Student: The target is the Arm DNA-binding domain-containing protein from Allomuricauda.

Target sequence: MQKNNRLTINLFTRKHRVQSENRIVYCRITIDGERTDFSINREIKANLWDINRKRGKGFSNYVVSLNKYLGLIYTGLYEAHNPYLLPNAIFCVSHFGAP

Starting nanobody: EVQLVESGGGLVQPGGSLRLSCVGSGRNSVPLYMGWYRQAPGQEPEFLARIHLLLRAEYADSVKGRFTISRDLAKSTVYLQMDYLKPEDTAVYYCNARDLETGKNAWGQGTQVTVSS

Folding the sequences together gives this model.
């Protein structure tokens, strides 16, 4: 099979085991058919999740913060996928100094 | 902010193996990169390996072929499998991650690895 780097990202929610009106946001990444799901450690009320846009609805401080974080997830994944980024351009050792 | 806890260090004979683990937790437990550094007494910290969200790994030349990094996104855990250990590998091993929200690096407290007969 040809080795390629197709990346698919899907944001979705699962029911919260304790609080029935809240849902936990998950991210699914698929790379060459291999799927991995992980929680992004954020919750949202079921009626505030837009399934089609894959983000929170409205402009409350919480929803704005959530949608900003979802954007960081997307940006981080696409940056990691981008073959033009030099390994050290973002994570240069000079930024790490000593611990 | 991501919080990191290392485990798996210890005393091992030359030629032996150890597997280090590092669990990430907190609101931002899905960092872009997770990796490993080590520091021996009186030495500068040394980069060993890192692995990003897309599971691609990078290694320092000094450890290629002997160390293997892997990542379990569902468990928010990164591993460092260390084979054919030498006395020169004796150091404190640190897990590292870059926080997505702040862009700052997070570090664990370190786990001691000692290779001696």

Tutor: Every structure and outcome here is computed, and none rests on a binding measurement.

Student: Numbering straight along each chain, the first design changes the binder's R to I at position 56 and N to S at position 96. What happens?

Tutor: Predicted binding is essentially unchanged. In CDR2, R56 loses its hydrogen bond to the backbone of target A80, so that bond looks dispensable. Position 96, in CDR3, has no lasting target contact either way. The starting design remains the current lead.

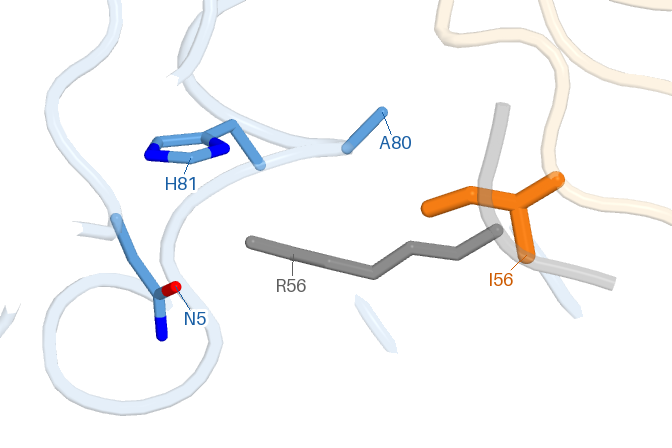
R to I at position 56 is shown near target N5, A80 and H81, with the old side chain gray, the new one orange and target residues blue. In every panel, a dashed line is a polar contact in that particular model; some don't hold up in repeat predictions, and the text doesn't count them.

Student: What about R to W at position 27 with N to L at position 105?

Tutor: This scores level with the current lead, which stays. In CDR1, R27 gives up its contacts with target R42, including an awkward pairing of positive charges, while L105 only grazes target A98. The binder shifts and trades some CDR1 hydrogen bonds for backbone bonds to target R42 and Y69, so gains may offset losses.

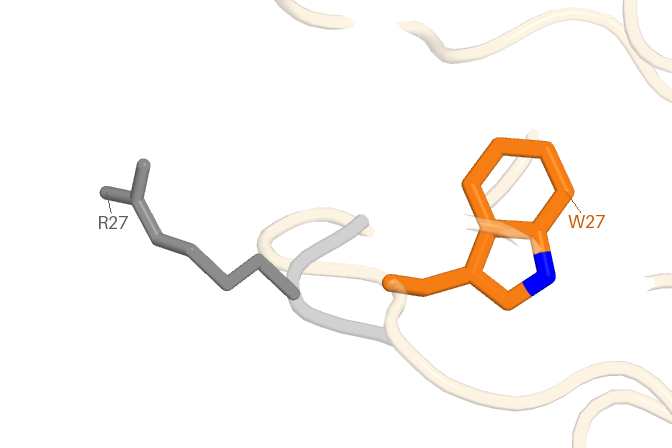
R to W at position 27 is shown with the old binder laid onto the new pose and no target residue close enough to draw.

Student: And L to H at position 32 with R to H at position 98?

Tutor: Predicted affinity falls, and both are dropped. Binder L32 rests against target G76, while R98 has no stable contact. A polar histidine may suit that helix surface poorly, but the variant has no reliable pose, and either change could be responsible.

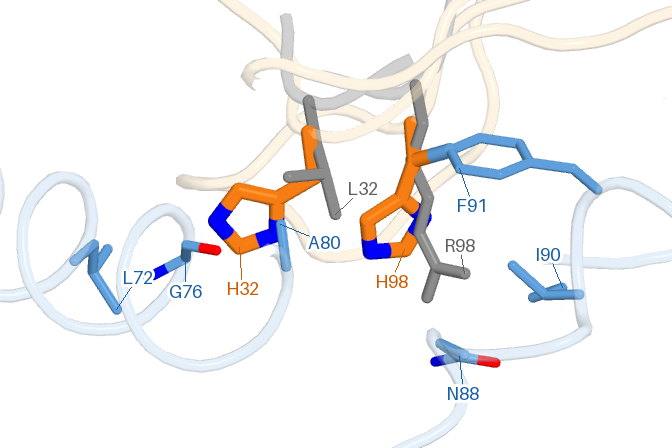
L to H at position 32 and R to H at position 98 appear with target L72, G76, A80, N88, I90 and F91.

Student: How does N to R at position 28 do?

Tutor: Predicted binding stays about the same, so the current lead holds. Binder N28's hydrogen bond to target R42 gives way to a backbone bond, and neighboring R27 loses its contacts with R42. The loop seems able to hold that arginine in several ways.

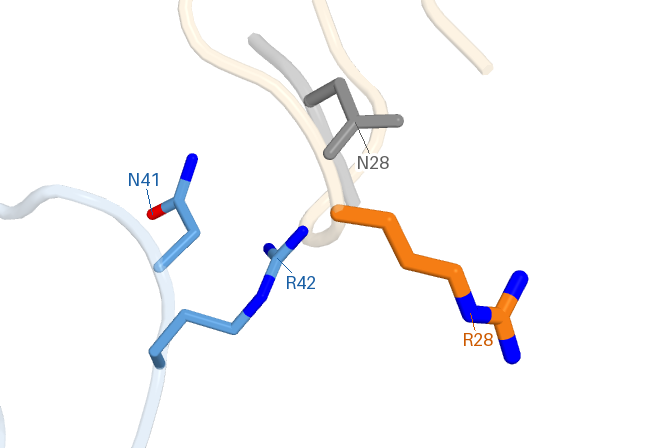
N to R at position 28 is shown by target N41 and R42, with the old binder laid onto the new pose.

Student: Next is R to Y at position 27 with R to K at position 56.

Tutor: It scores about even with the current lead and is not kept. Binder Y27 makes a backbone hydrogen bond to target N41 instead of R42, and K56 only brushes target A80. CDR1 rearranges much as it does with tryptophan. Neither arginine appears essential.

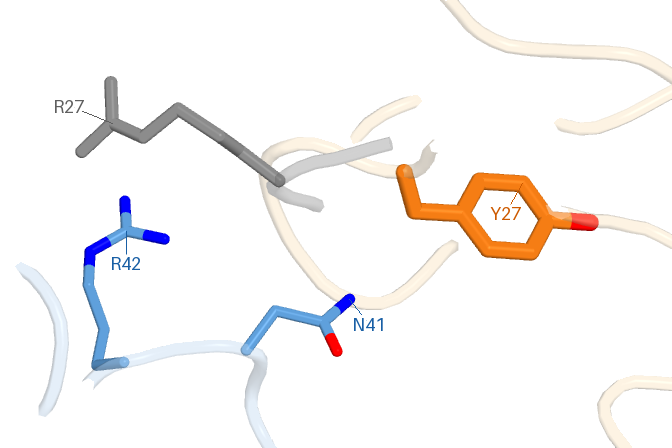
R to Y at position 27 appears beside target N41 and R42.

Student: What of G to S at position 26 with L to F at position 32?

Tutor: The pair is predicted to boost binding greatly and becomes the current lead. Where binder L32 meets only target G76, F32 covers G76, L77 and A80. Glycine and alanine leave room on a helix face that a broad ring can plausibly fill. Position 26 still only skims target N41. The pose shifts, with binder N28, S29 and V30 making backbone hydrogen bonds to target R42, N41 and Y69 respectively, while R27 leaves R42. The ring is the more visible explanation, but the two changes share the credit.

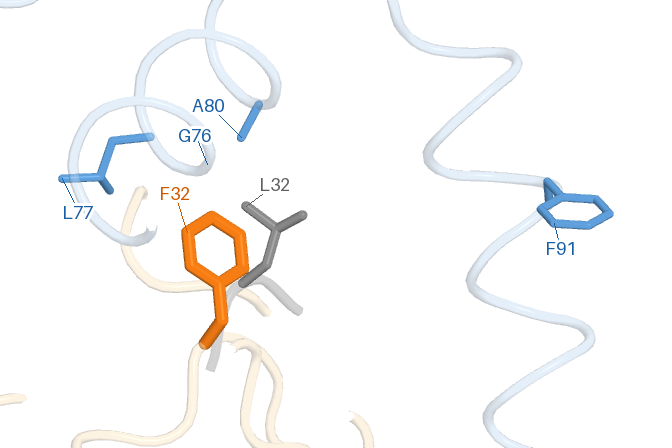
L to F at position 32 is shown with target G76, L77, A80 and F91.

Student: Then Y to R at position 33 and L to F at position 53?

Tutor: Predicted affinity falls sharply, so neither is kept. Binder Y33 lies against target F96, a contact arginine loses. F53 retains leucine's contacts with target F38 and L77 and adds G76, but the binder moves and F32 loses L77 and A80. The new ring may compete with F32 for space, though losing the tyrosine could matter as much.

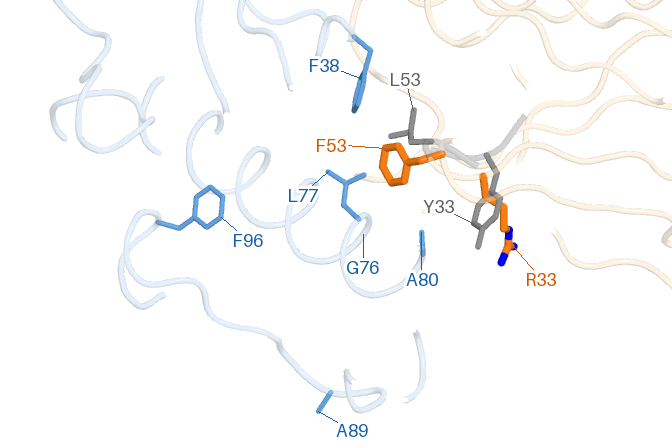
L to F at position 53 and Y to R at position 33 appear with target F38, G76, L77, A80, A89 and F96.

Student: How about L to I at position 54 with R to N at position 56?

Tutor: This scores far below the current lead and is discarded. Binder L54 nestles among target L7, I29, L77, A80 and H81, whereas R56 hardly reaches A80 and H81. No dependable pose emerges. Since position 56 tolerates other changes, I suspect isoleucine, which branches nearer the backbone, fits that largely hydrophobic pocket badly.

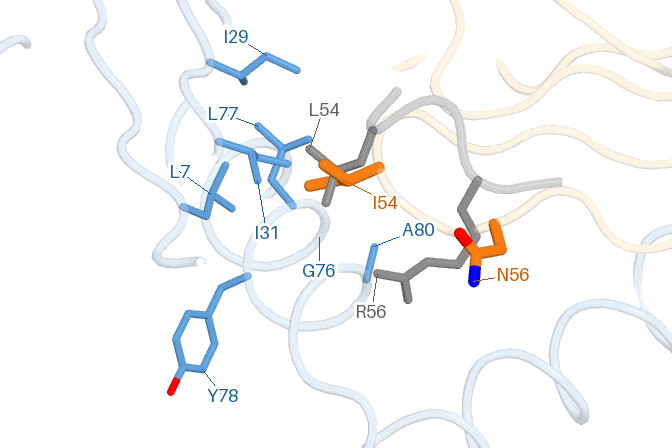
L to I at position 54 and R to N at position 56 are laid onto the earlier pose, with target L7, I29, I31, G76, L77, Y78 and A80.

Student: And R to H at position 27 with L to V at position 53?

Tutor: They are predicted to weaken binding severely, and the current lead stays. Binder R27 is only marginally in touch with target N41, but L53 presses against F38 and L77. The shorter valine may fail to span those two, although the pose is too uncertain to confirm it or clear the histidine.

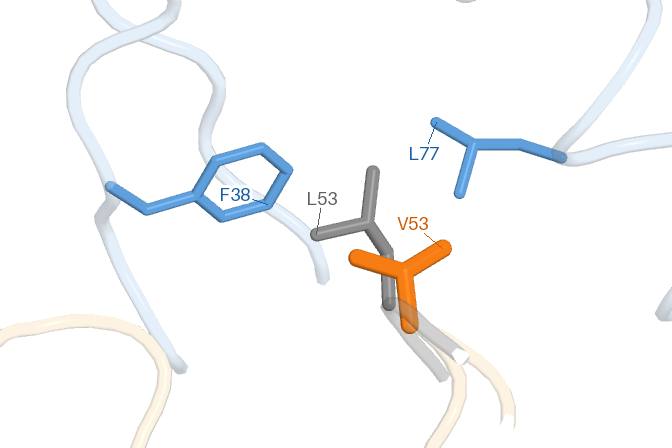
L to V at position 53 is shown with target F38 and L77.

Student: What does N to S at position 96 do alone?

Tutor: Predicted binding is improved, making this the current lead. Binder N96 leans on target F96, while serine has no persistent contact, so the contacts don't explain the gain. The same change shows no benefit in the first design, which has a different background and a second change.

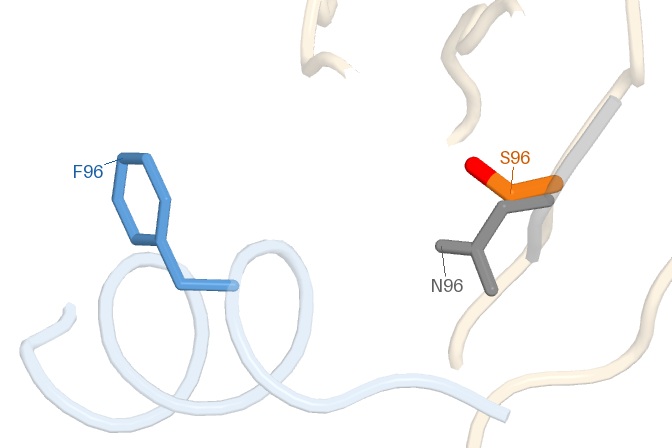
N to S at binder position 96 appears beside target F96.

Student: Now R to P at position 98 with L to I at position 100?

Tutor: Predicted affinity drops steeply, and both are left behind. Binder R98 has no steady partner on the target, and L100 lightly touches L72 and G76. Proline restricts the backbone and isoleucine adds bulk close to it, so either might distort CDR3, but there is no trustworthy pose to check.

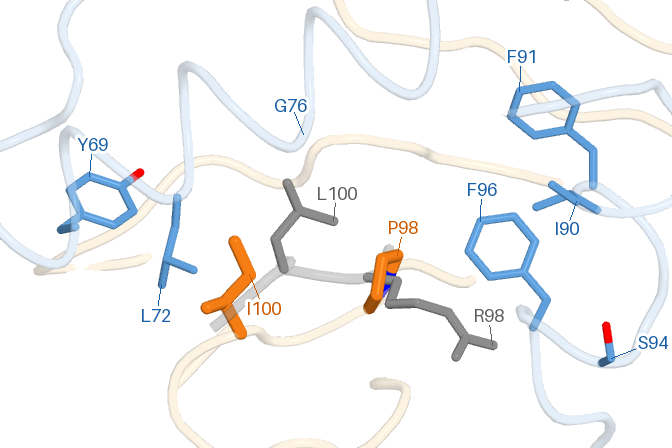
L to I at position 100 and R to P at position 98 appear with target Y69, L72, G76, I90, F91, S94 and F96.

Student: What about R to Q at position 50 and R to I at position 98?

Tutor: That design scores far below the current lead and is set aside, with no convincing pose. Binder R50 only grazes target C92 and H95, and R98 holds nothing steadily, so direct contacts don't account for the loss.

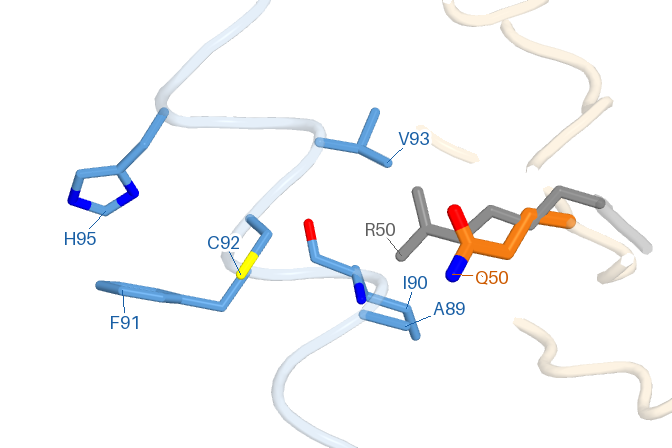
R to Q at position 50 is shown with target A89, I90, F91, C92, V93 and H95.

Student: And R to I at position 56 by itself?

Tutor: Predicted binding is about unchanged, and the current lead stands. The pose shifts and the hydrogen bond to target A80's backbone disappears, evidently at little net cost.

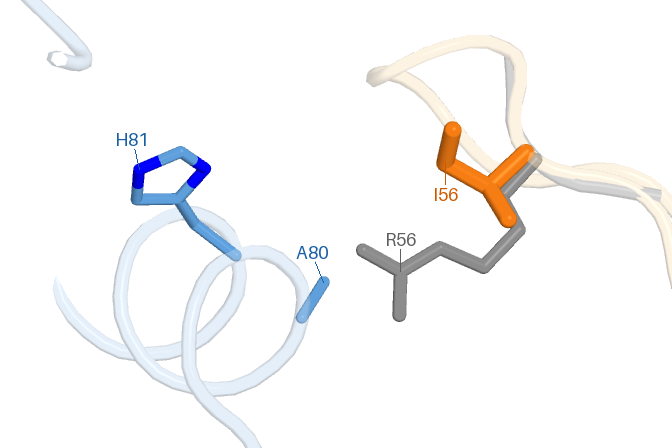
R to I at position 56 appears beside target A80 and H81.

Student: How does S to G at position 26 with R to K at position 98 fare?

Tutor: It is predicted to diminish binding greatly, so neither change stays. Binder G26 gains a backbone hydrogen bond to target N41, and K98 reaches target F96. But the binder shifts, R27 returns to the like-charged target R42, and the backbone bonds from N28, S29 and V30 vanish. Serine may help settle CDR1, though the lysine could also be at fault.

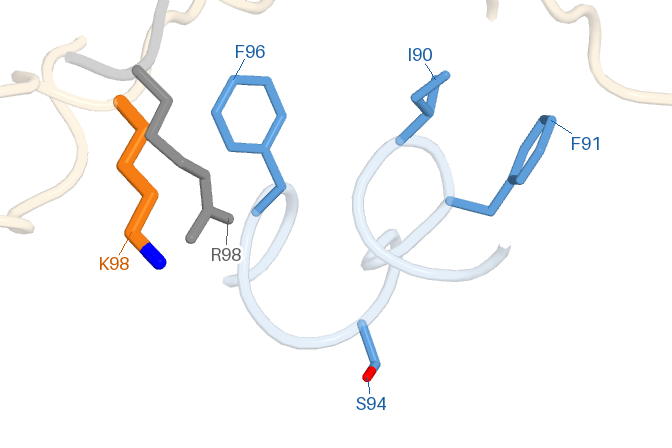
R to K at position 98 is shown with target I90, F91, S94 and F96.

Student: Next, R to E at position 27 and V to D at position 30?

Tutor: Predicted binding is much reduced, and the current lead is retained. Binder R27 scarcely meets target N41, but V30 sits against F38 and I40 and bonds through its backbone to Y69. Burying a charge among those hydrophobic side chains is probably costly, though the variant cannot be placed reliably.

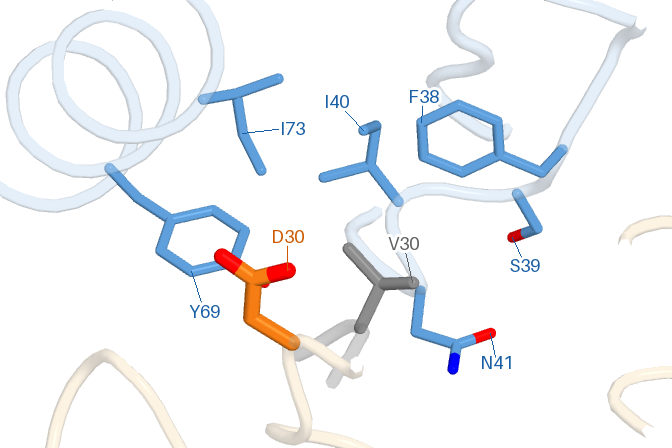
V to D at position 30 appears with target F38, S39, I40, N41, Y69 and I73.

Student: And V to S at position 30 with R to Q at position 56?

Tutor: Predicted affinity falls a long way, with no credible pose, and both are dropped. The binder's R56 bond to target A80 looks expendable, so suspicion rests on V30. Serine is uncharged, which suggests that losing valine's hydrophobic contact with target F38 and I40 is enough to hurt.

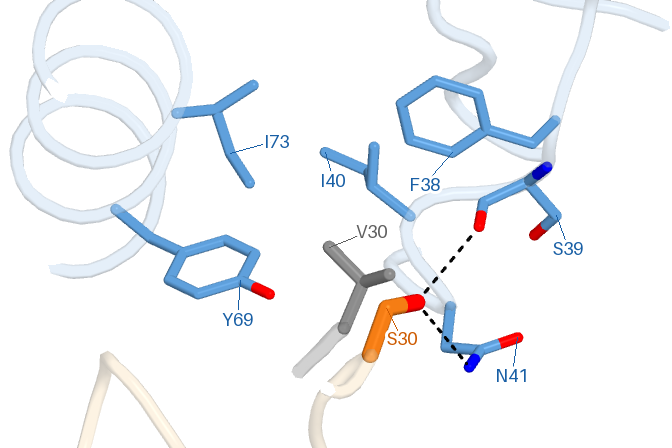
V to S at position 30 appears with target F38, S39, I40, N41, Y69 and I73.

Student: What about H to N at position 52 with R to I at position 56?

Tutor: Together they are predicted to strengthen binding, and they give the new current lead. Binder H52 rests on target A80 and R56 bonds to its backbone; after a shift in pose, both replacements just brush it. Isoleucine alone is neutral on the same background, which points to N52 or the combination. The lighter contacts don't reveal why.

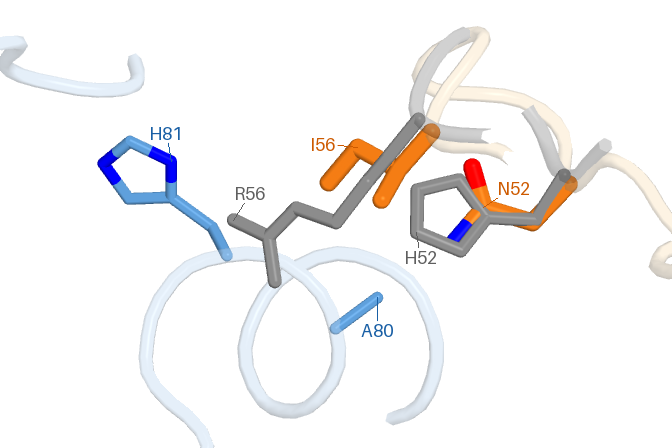
R to I at position 56 and H to N at position 52 are shown with target A80 and H81.

Student: Then I to M at position 56?

Tutor: It scores about the same as the current lead, so isoleucine stays. The longer methionine lies more fully against target A80, but extra contact here seems to add little.

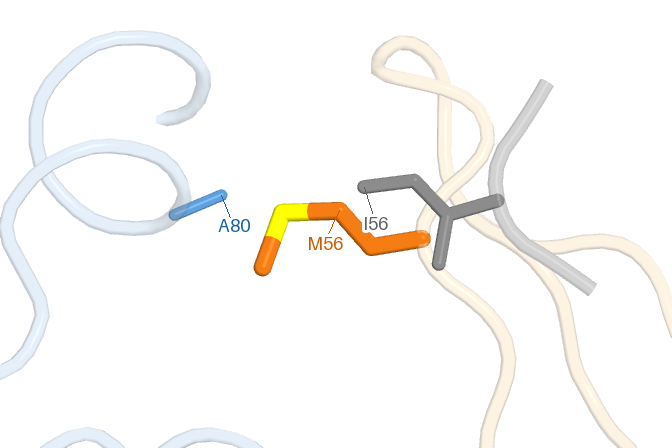
I to M at position 56 appears beside target A80.

Student: And F to S at position 32?

Tutor: Predicted binding is greatly reduced, so phenylalanine stays. Serine loses all the ring's contacts with target G76, L77 and A80. The binder shifts, N28 and S29 lose their original backbone bonds, and L54 trades target I29 for I31. As a lone change, this supports F32 as an anchor.

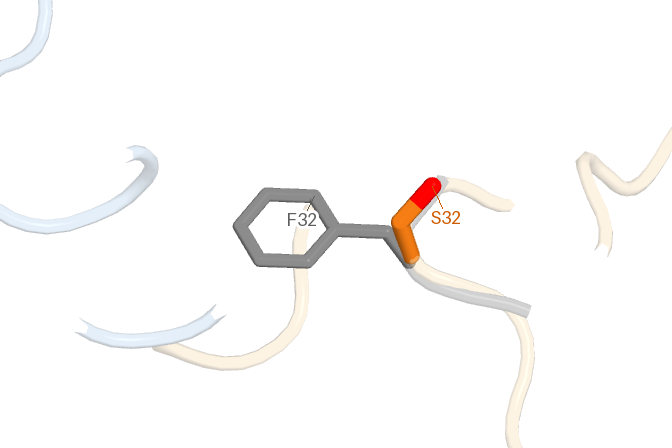
F to S at position 32 is shown with the old binder laid onto the new pose and no target residue close enough to draw.

Student: Which design is best overall?

Tutor: The current lead, carrying S26, F32, N52, I56 and S96. Its predicted binding is far above the starting design's, and its interface is modelled with confidence.

Final sequence: EVQLVESGGGLVQPGGSLRLSCVGSSRNSVPFYMGWYRQAPGQEPEFLARINLLLIAEYADSVKGRFTISRDLAKSTVYLQMDYLKPEDTAVYYCSARDLETGKNAWGQGTQVTVSS

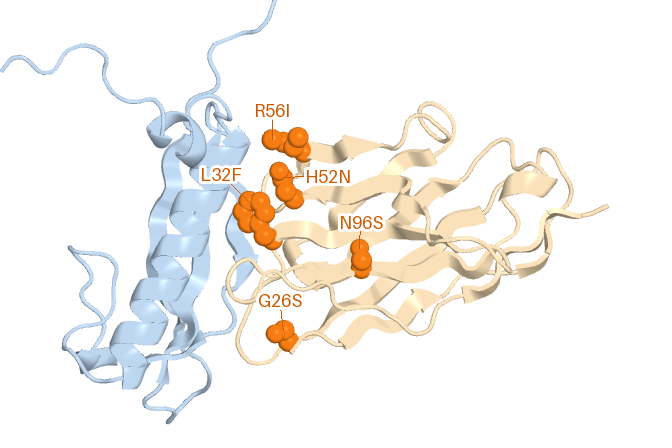
The final complex has the target in pale blue, the binder in pale orange and the side chains that differ from the start as orange spheres.

Student: So what does this target want from a binder?

Tutor: The predictions favor well-fitted hydrophobic side chains: an aromatic ring at binder position 32 over target G76, L77 and A80, valine at 30 against F38 and I40, leucine at 53 across F38 and L77, and leucine at 54 among I29, L77, A80 and H81. The backbone of binder residues 28 to 30 bonds to target R42, N41 and Y69.

In CDR3, binder D99 hydrogen-bonds to target Y69, L100 rests on I73, and E101 forms a salt bridge with R42. Framework L73 of the binder covers target T36 and F38. None of these four is tested alone.

The predictions also favor keeping the binder's S26, N52 and S96, for less clear reasons, while position 56 accepts varied side chains. They argue against polar residues at 30 or 32 and against reshaping the leucines at 53 and 54. Every design replacing binder R98 also scores lower, though always with a second change, so even a residue without steady target contact deserves caution.